# Pairing a minibinder with a strand of an Ig-like domain

A tryptophan marks one end of an exposed β-strand in our target, the Ig-like C1-type domain of mouse Selection and upkeep of intraepithelial T-cells protein 6. A 71-residue minibinder lies along that strand.

Target sequence: ATSSDIQILMHPPNSTGVRLECHSGGWFPQPHMEWRDSKGEYIPATSKSHSQDENEFFNMTMDLFIKSNSYWSAACYIQNFVTHQEESIS

Starting binder: DDEDEEGEWLVNRRGRRVDPDNPDVDTLEGTVMFLRMTDEEAEEFLAEERRKAYEDDGYYKYEVDAVKVAQ

Every structure and every effect on binding here comes from computation, not from experiment.

The tryptophan is target W72. The binder's second strand runs antiparallel to this stretch, with binder residues 26, 28, 30, 32 and 34 making backbone hydrogen bonds to target N80, I78, C76, A74 and W72, respectively. Each variant is made from the working design, the best so far, and compared with it.

## 1. G30A and F34V

Predicted affinity with G30A and F34V is essentially unaltered. In the pairing strand, the new methyl group at position 30 reaches target I6 and I8, while valine at 34 keeps target W72 but loses the phenylalanine's contact with target Y71. A gain and a loss may be cancelling, though this variant alone cannot tell us. We keep the starting design.

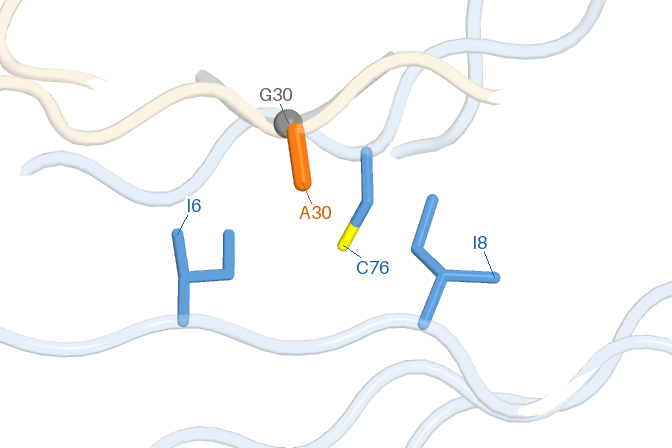
G30A beside target I6, I8 and C76, with the old side chain gray, the new one orange and target residues blue. Throughout, dashed lines are the polar contacts of just the one model drawn; some don't hold up in repeat predictions, and the text doesn't count them.

## 2. L28W and L35W

After L28W and L35W, the modelled interface is about as stable as before. Tryptophan at 28 keeps the leucine's contacts with target D5, I6 and W27 and adds a hydrogen bond to the backbone of target S4. At 35, where leucine only grazes target Y71, tryptophan lies against Y71 and W72. The extra contact brings no evident benefit, and neither change is kept.

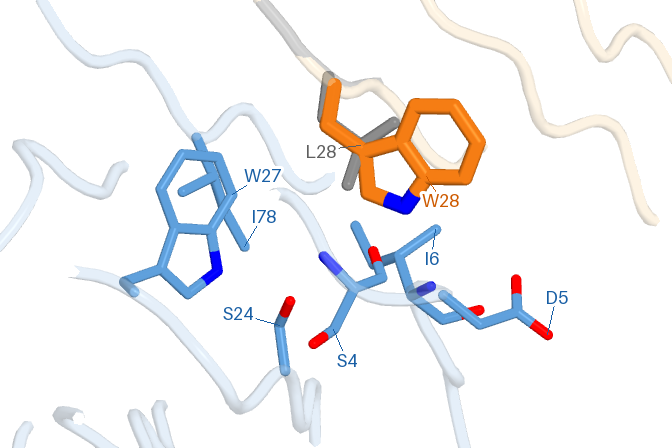
L28W among target S4, D5, I6, W27 and I78.

## 3. L28G

Take L28G next. It is predicted to hurt binding. The leucine rests on target D5, I6 and W27, but the glycine variant cannot be placed reliably, so there are no new contacts to read. Presumably, removing the side chain sacrifices hydrophobic packing and makes the strand more flexible. Leucine stays.

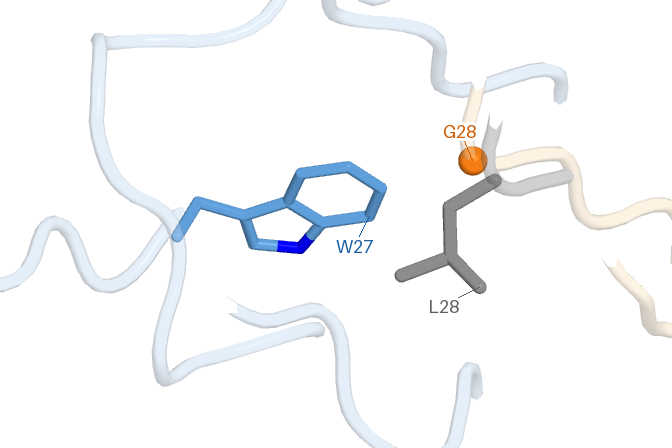
L28G near target W27, with the old binder superimposed on the new pose.

## 4. G30A

With G30A alone, computed binding comes out stronger than for the working design. Alanine preserves the glycine's backbone hydrogen bond to target C76 and adds contact with target I6 and I8. It probably helps by covering these nonpolar side chains and by restraining the strand. In hindsight, F34V appears to offset this gain in the first variant. G30A enters the working design.

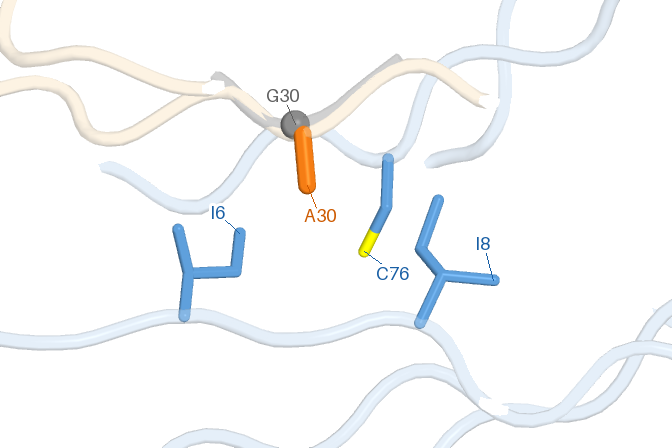
G30A with target I6, I8 and C76.

## 5. P23Y and M33K

Predicted affinity falls with P23Y and M33K. In the binder loop before the pairing strand, proline has no steady target contact, and tyrosine merely brushes target V82. Lysine at 33 lies on target S73, as methionine does. Elsewhere, binder T27 loses its hydrogen bond to target Q79 while binder F34 gains packing. Either a looser loop or the new charge could be responsible, and both changes are dropped.

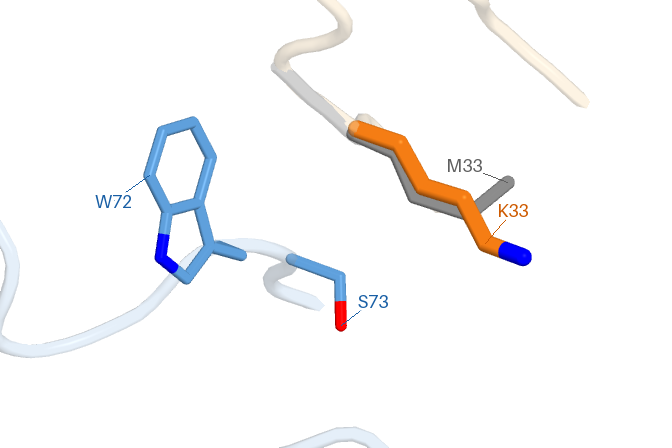
M33K next to target W72 and S73.

## 6. V32W

The modelled interface after V32W is less stable. Valine sits against target I8 and W72. Tryptophan keeps both, extends to target M10 and L20, and hydrogen-bonds to the I8 backbone. At the far end, however, binder R16 and D26 lose hydrogen bonds to target S3 and T2. I suspect that accommodating the large ring shifts the binder. Valine stays.

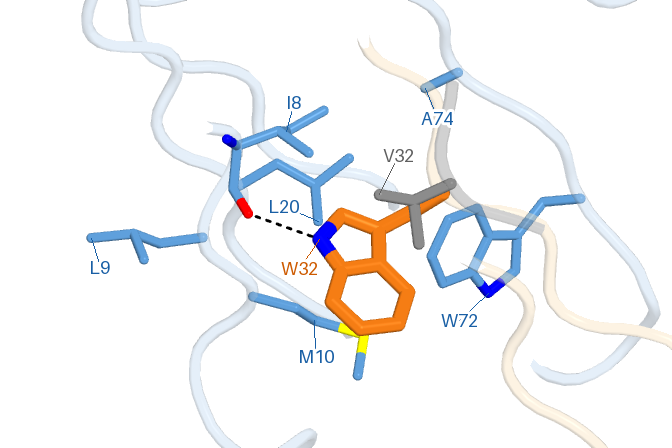
V32W among target I8, M10, L20, W72 and A74.

## 7. A30W

Now consider A30W. It leaves predicted binding about where it is. Tryptophan retains the alanine's contacts with target I6, I8 and C76 and adds target Q7, while binder L10 comes away from target M10. There seems to be room for bulk here, but no net reward for it. We keep alanine.

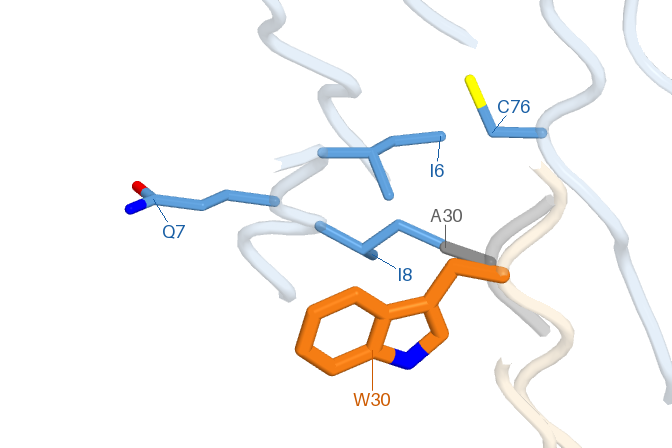
A30W beside target I6, Q7, I8 and C76.

## 8. D26S and L28I

With D26S and L28I, computed binding comes out about equal to the working design's. Serine gives up the aspartate's hydrogen bond to target T2 but still pairs with the backbone of target N80. Isoleucine loses the leucine's contacts with target S3 through D5, holds I6 and W27, and adds packing against I78. Keeping that hydrophobic patch covered may be enough. Neither change is adopted.

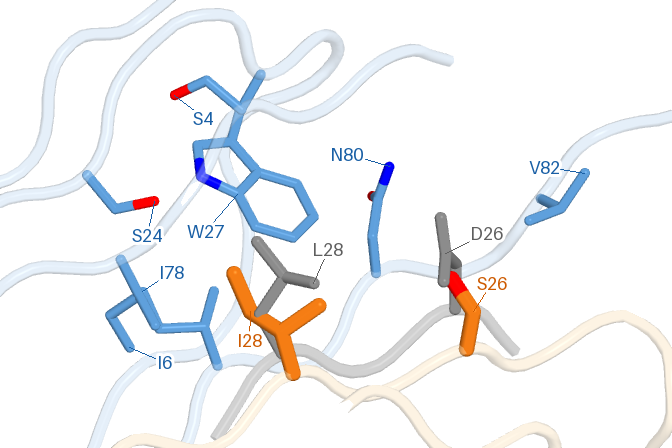
L28I and D26S with target I6, W27, I78 and N80.

## 9. R16S and V32I

Expected affinity is much the same with R16S and V32I. In the binder's first strand, serine loses the arginine's hydrogen bond to the backbone of target S3. Isoleucine at 32 keeps target I8 and W72 and reaches M10 and L20, as tryptophan does but with much less bulk. A modest enlargement looks tolerable, although the two changes could mask each other. The working design stands.

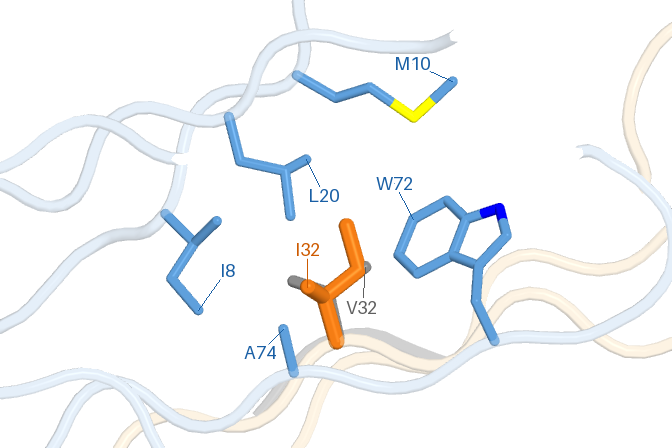
V32I among target I8, M10, L20, W72 and A74.

## 10. R14I and R16P

After R14I and R16P, the interface is predicted to be less stable. Binder R14 forms a salt bridge with target D5, whereas isoleucine only skims target I6. Proline at 16 loses the hydrogen bond to target S3. Serine loses that bond too without a net penalty, so likelier causes are the missing salt bridge or proline's disruption of the first strand. Both arginines stay.

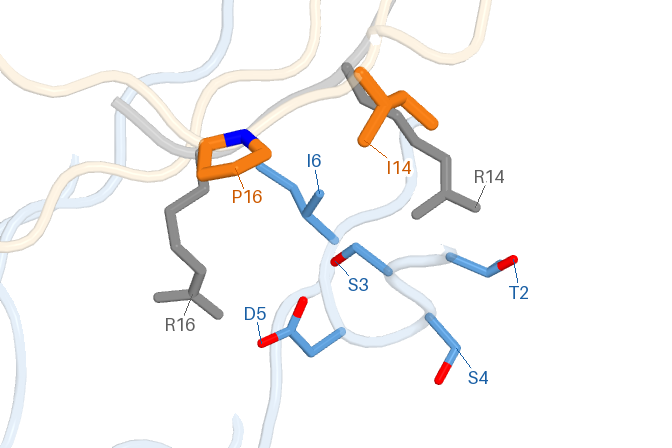
R14I and R16P alongside target T2 through I6.

## 11. L28I and E29T

Turn to L28I with E29T. The pair slightly weakens predicted binding. Isoleucine again covers target I6 and W27, though it loses D5. Glutamate at 29 lies against target Y77, and the shorter threonine hardly reaches it. Yet that contact also disappears in variants 8 and 9 at no net cost, so the contacts do not settle the cause. Neither change is kept.

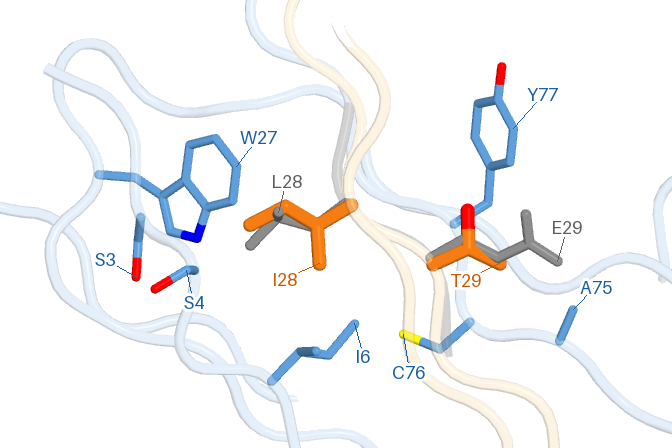
L28I and E29T with target I6, W27, A75, C76 and Y77.

## 12. L28E

With L28E, computed binding comes out weaker than for the working design. Glutamate still touches target I6 and W27 and gains a hydrogen bond to target S3, but loses the leucine's packing along S3 through D5. A carboxylate is costly to strip of water, which probably makes it a poor partner for this nonpolar patch. Leucine remains.

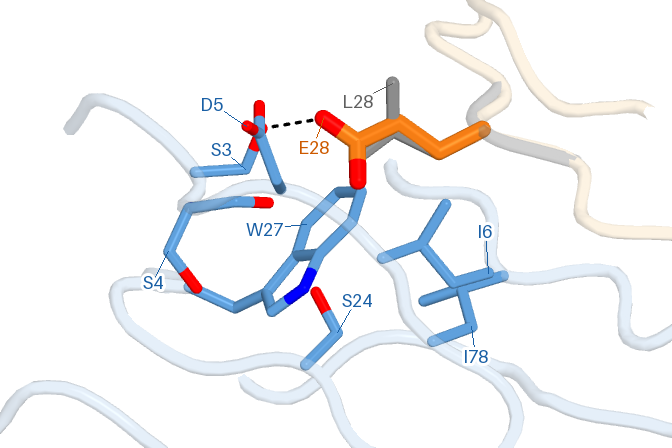
L28E among target S3, S4, D5, I6, W27 and I78.

## 13. R13M

Predicted affinity improves slightly with R13M. Neither arginine nor methionine at this first-strand position makes steady contact with the target, and the binder even loses contacts with target T2 and S3. The interface contacts therefore do not explain the gain, though an effect on the binder's own fold is possible. R13M joins G30A in the working design.

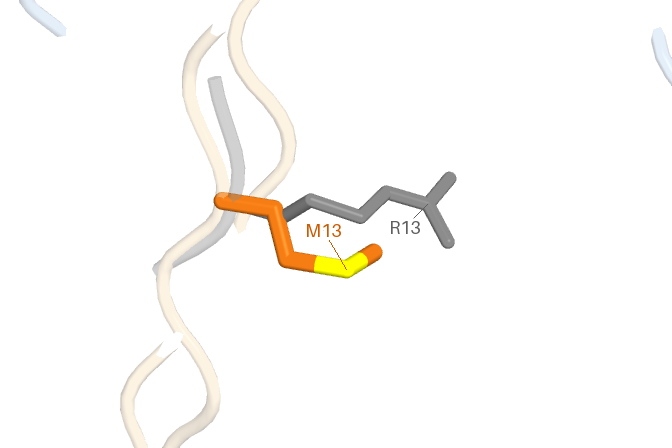
R13M, with no target residue close enough to be drawn.

## 14. A30R

The modelled interface after A30R is about as stable as before. Like alanine, arginine contacts target I6 and I8, presumably through its aliphatic stem. It also hydrogen-bonds to the backbone of target I6, but binder R14 loses its own bond there, so this looks like an exchange. Alanine is retained.

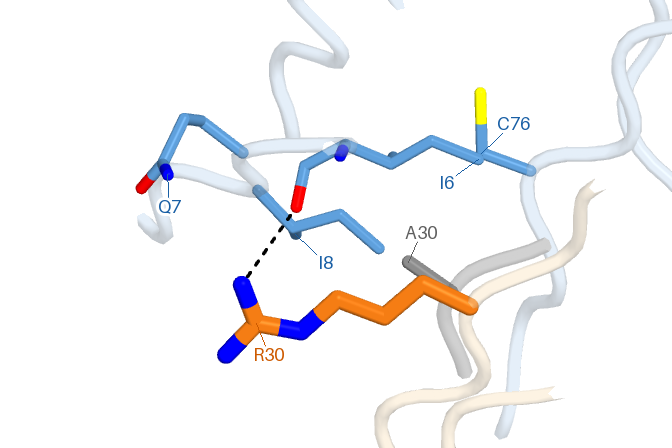
A30R beside target I6, Q7, I8 and C76.

## 15. D26E and E49Q

Consider D26E with E49Q. Together they help predicted binding slightly. Glutamate at 26 keeps the aspartate's backbone pairing with target N80 and adds further hydrogen bonding to that residue, as does binder D24. Position 49, in the binder's helix, has no steady target contact before or after. The bonds to N80 are a plausible explanation, but neither change is tested alone. Both are carried forward.

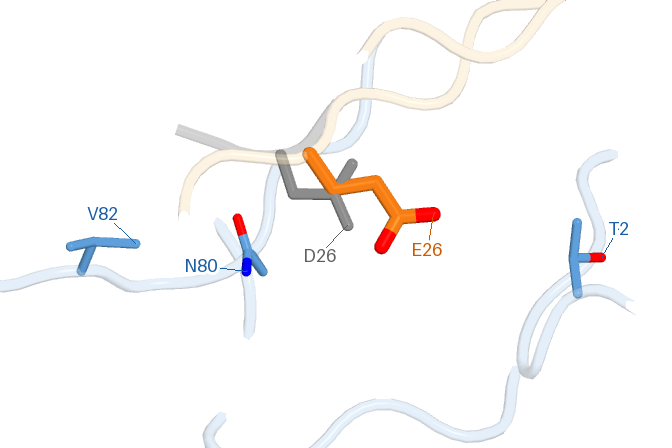
D26E near target T2, N80 and V82.

## 16. M33N and R36A

With M33N and R36A, computed binding comes out roughly level with the working design's. Asparagine replaces the methionine's packing against target S73 with a hydrogen bond. Alanine at 36 still touches target Y71 but cannot make the arginine's hydrogen bond. These polar contacts may balance or simply matter little, and neither change is kept.

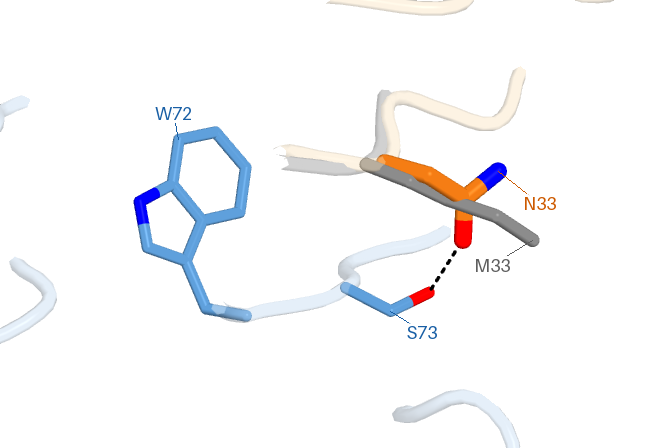
M33N next to target W72 and S73.

## The resulting design and what the target wants

The best design is variant 15, carrying R13M, D26E, G30A and E49Q. Its predicted binding is far better than the starting design's, with moderate confidence in the modelled interface.

Final binder: DDEDEEGEWLVNMRGRRVDPDNPDVETLEATVMFLRMTDEEAEEFLAEQRRKAYEDDGYYKYEVDAVKVAQ

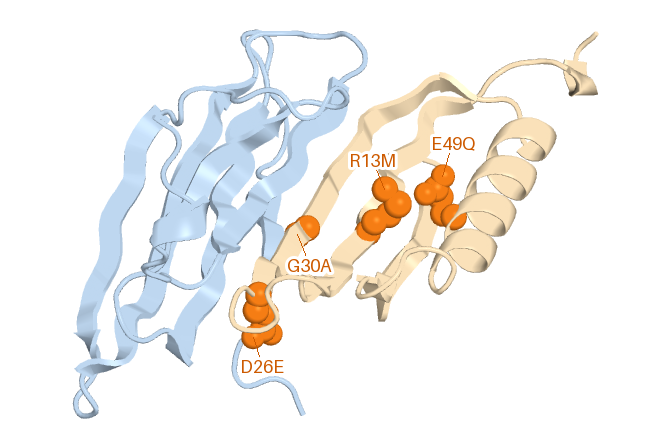
The whole final complex, with the target pale blue, the binder pale orange and side chains that differ from the start as orange spheres.

The predictions favor a binder strand that pairs with the target from W72 to N80, with side chains at binder positions 28, 30, 32 and 34 carrying the hydrophobic packing. Position 28 wants a substantial nonpolar residue against target I6 and W27: leucine serves, and isoleucine and tryptophan appear tolerated in paired changes. Position 30 wants a side chain over target I6 and I8, and alanine does as well as tryptophan or arginine. Position 32 suits valine or probably isoleucine, and 34 seems to prefer phenylalanine to valine against target Y71 and W72.

Around that core, the predictions more tentatively favor arginine at 14 beside target D5 and glutamate at 26 beside target N80, with a small, unexplained benefit from methionine at 13. They argue against glycine at 28 or 30, glutamate at 28 and tryptophan at 32, as well as the pairs R14I with R16P, P23Y with M33K and, mildly, L28I with E29T. Once the nonpolar surface is covered, the larger side chains tried here add contacts without improving predicted binding.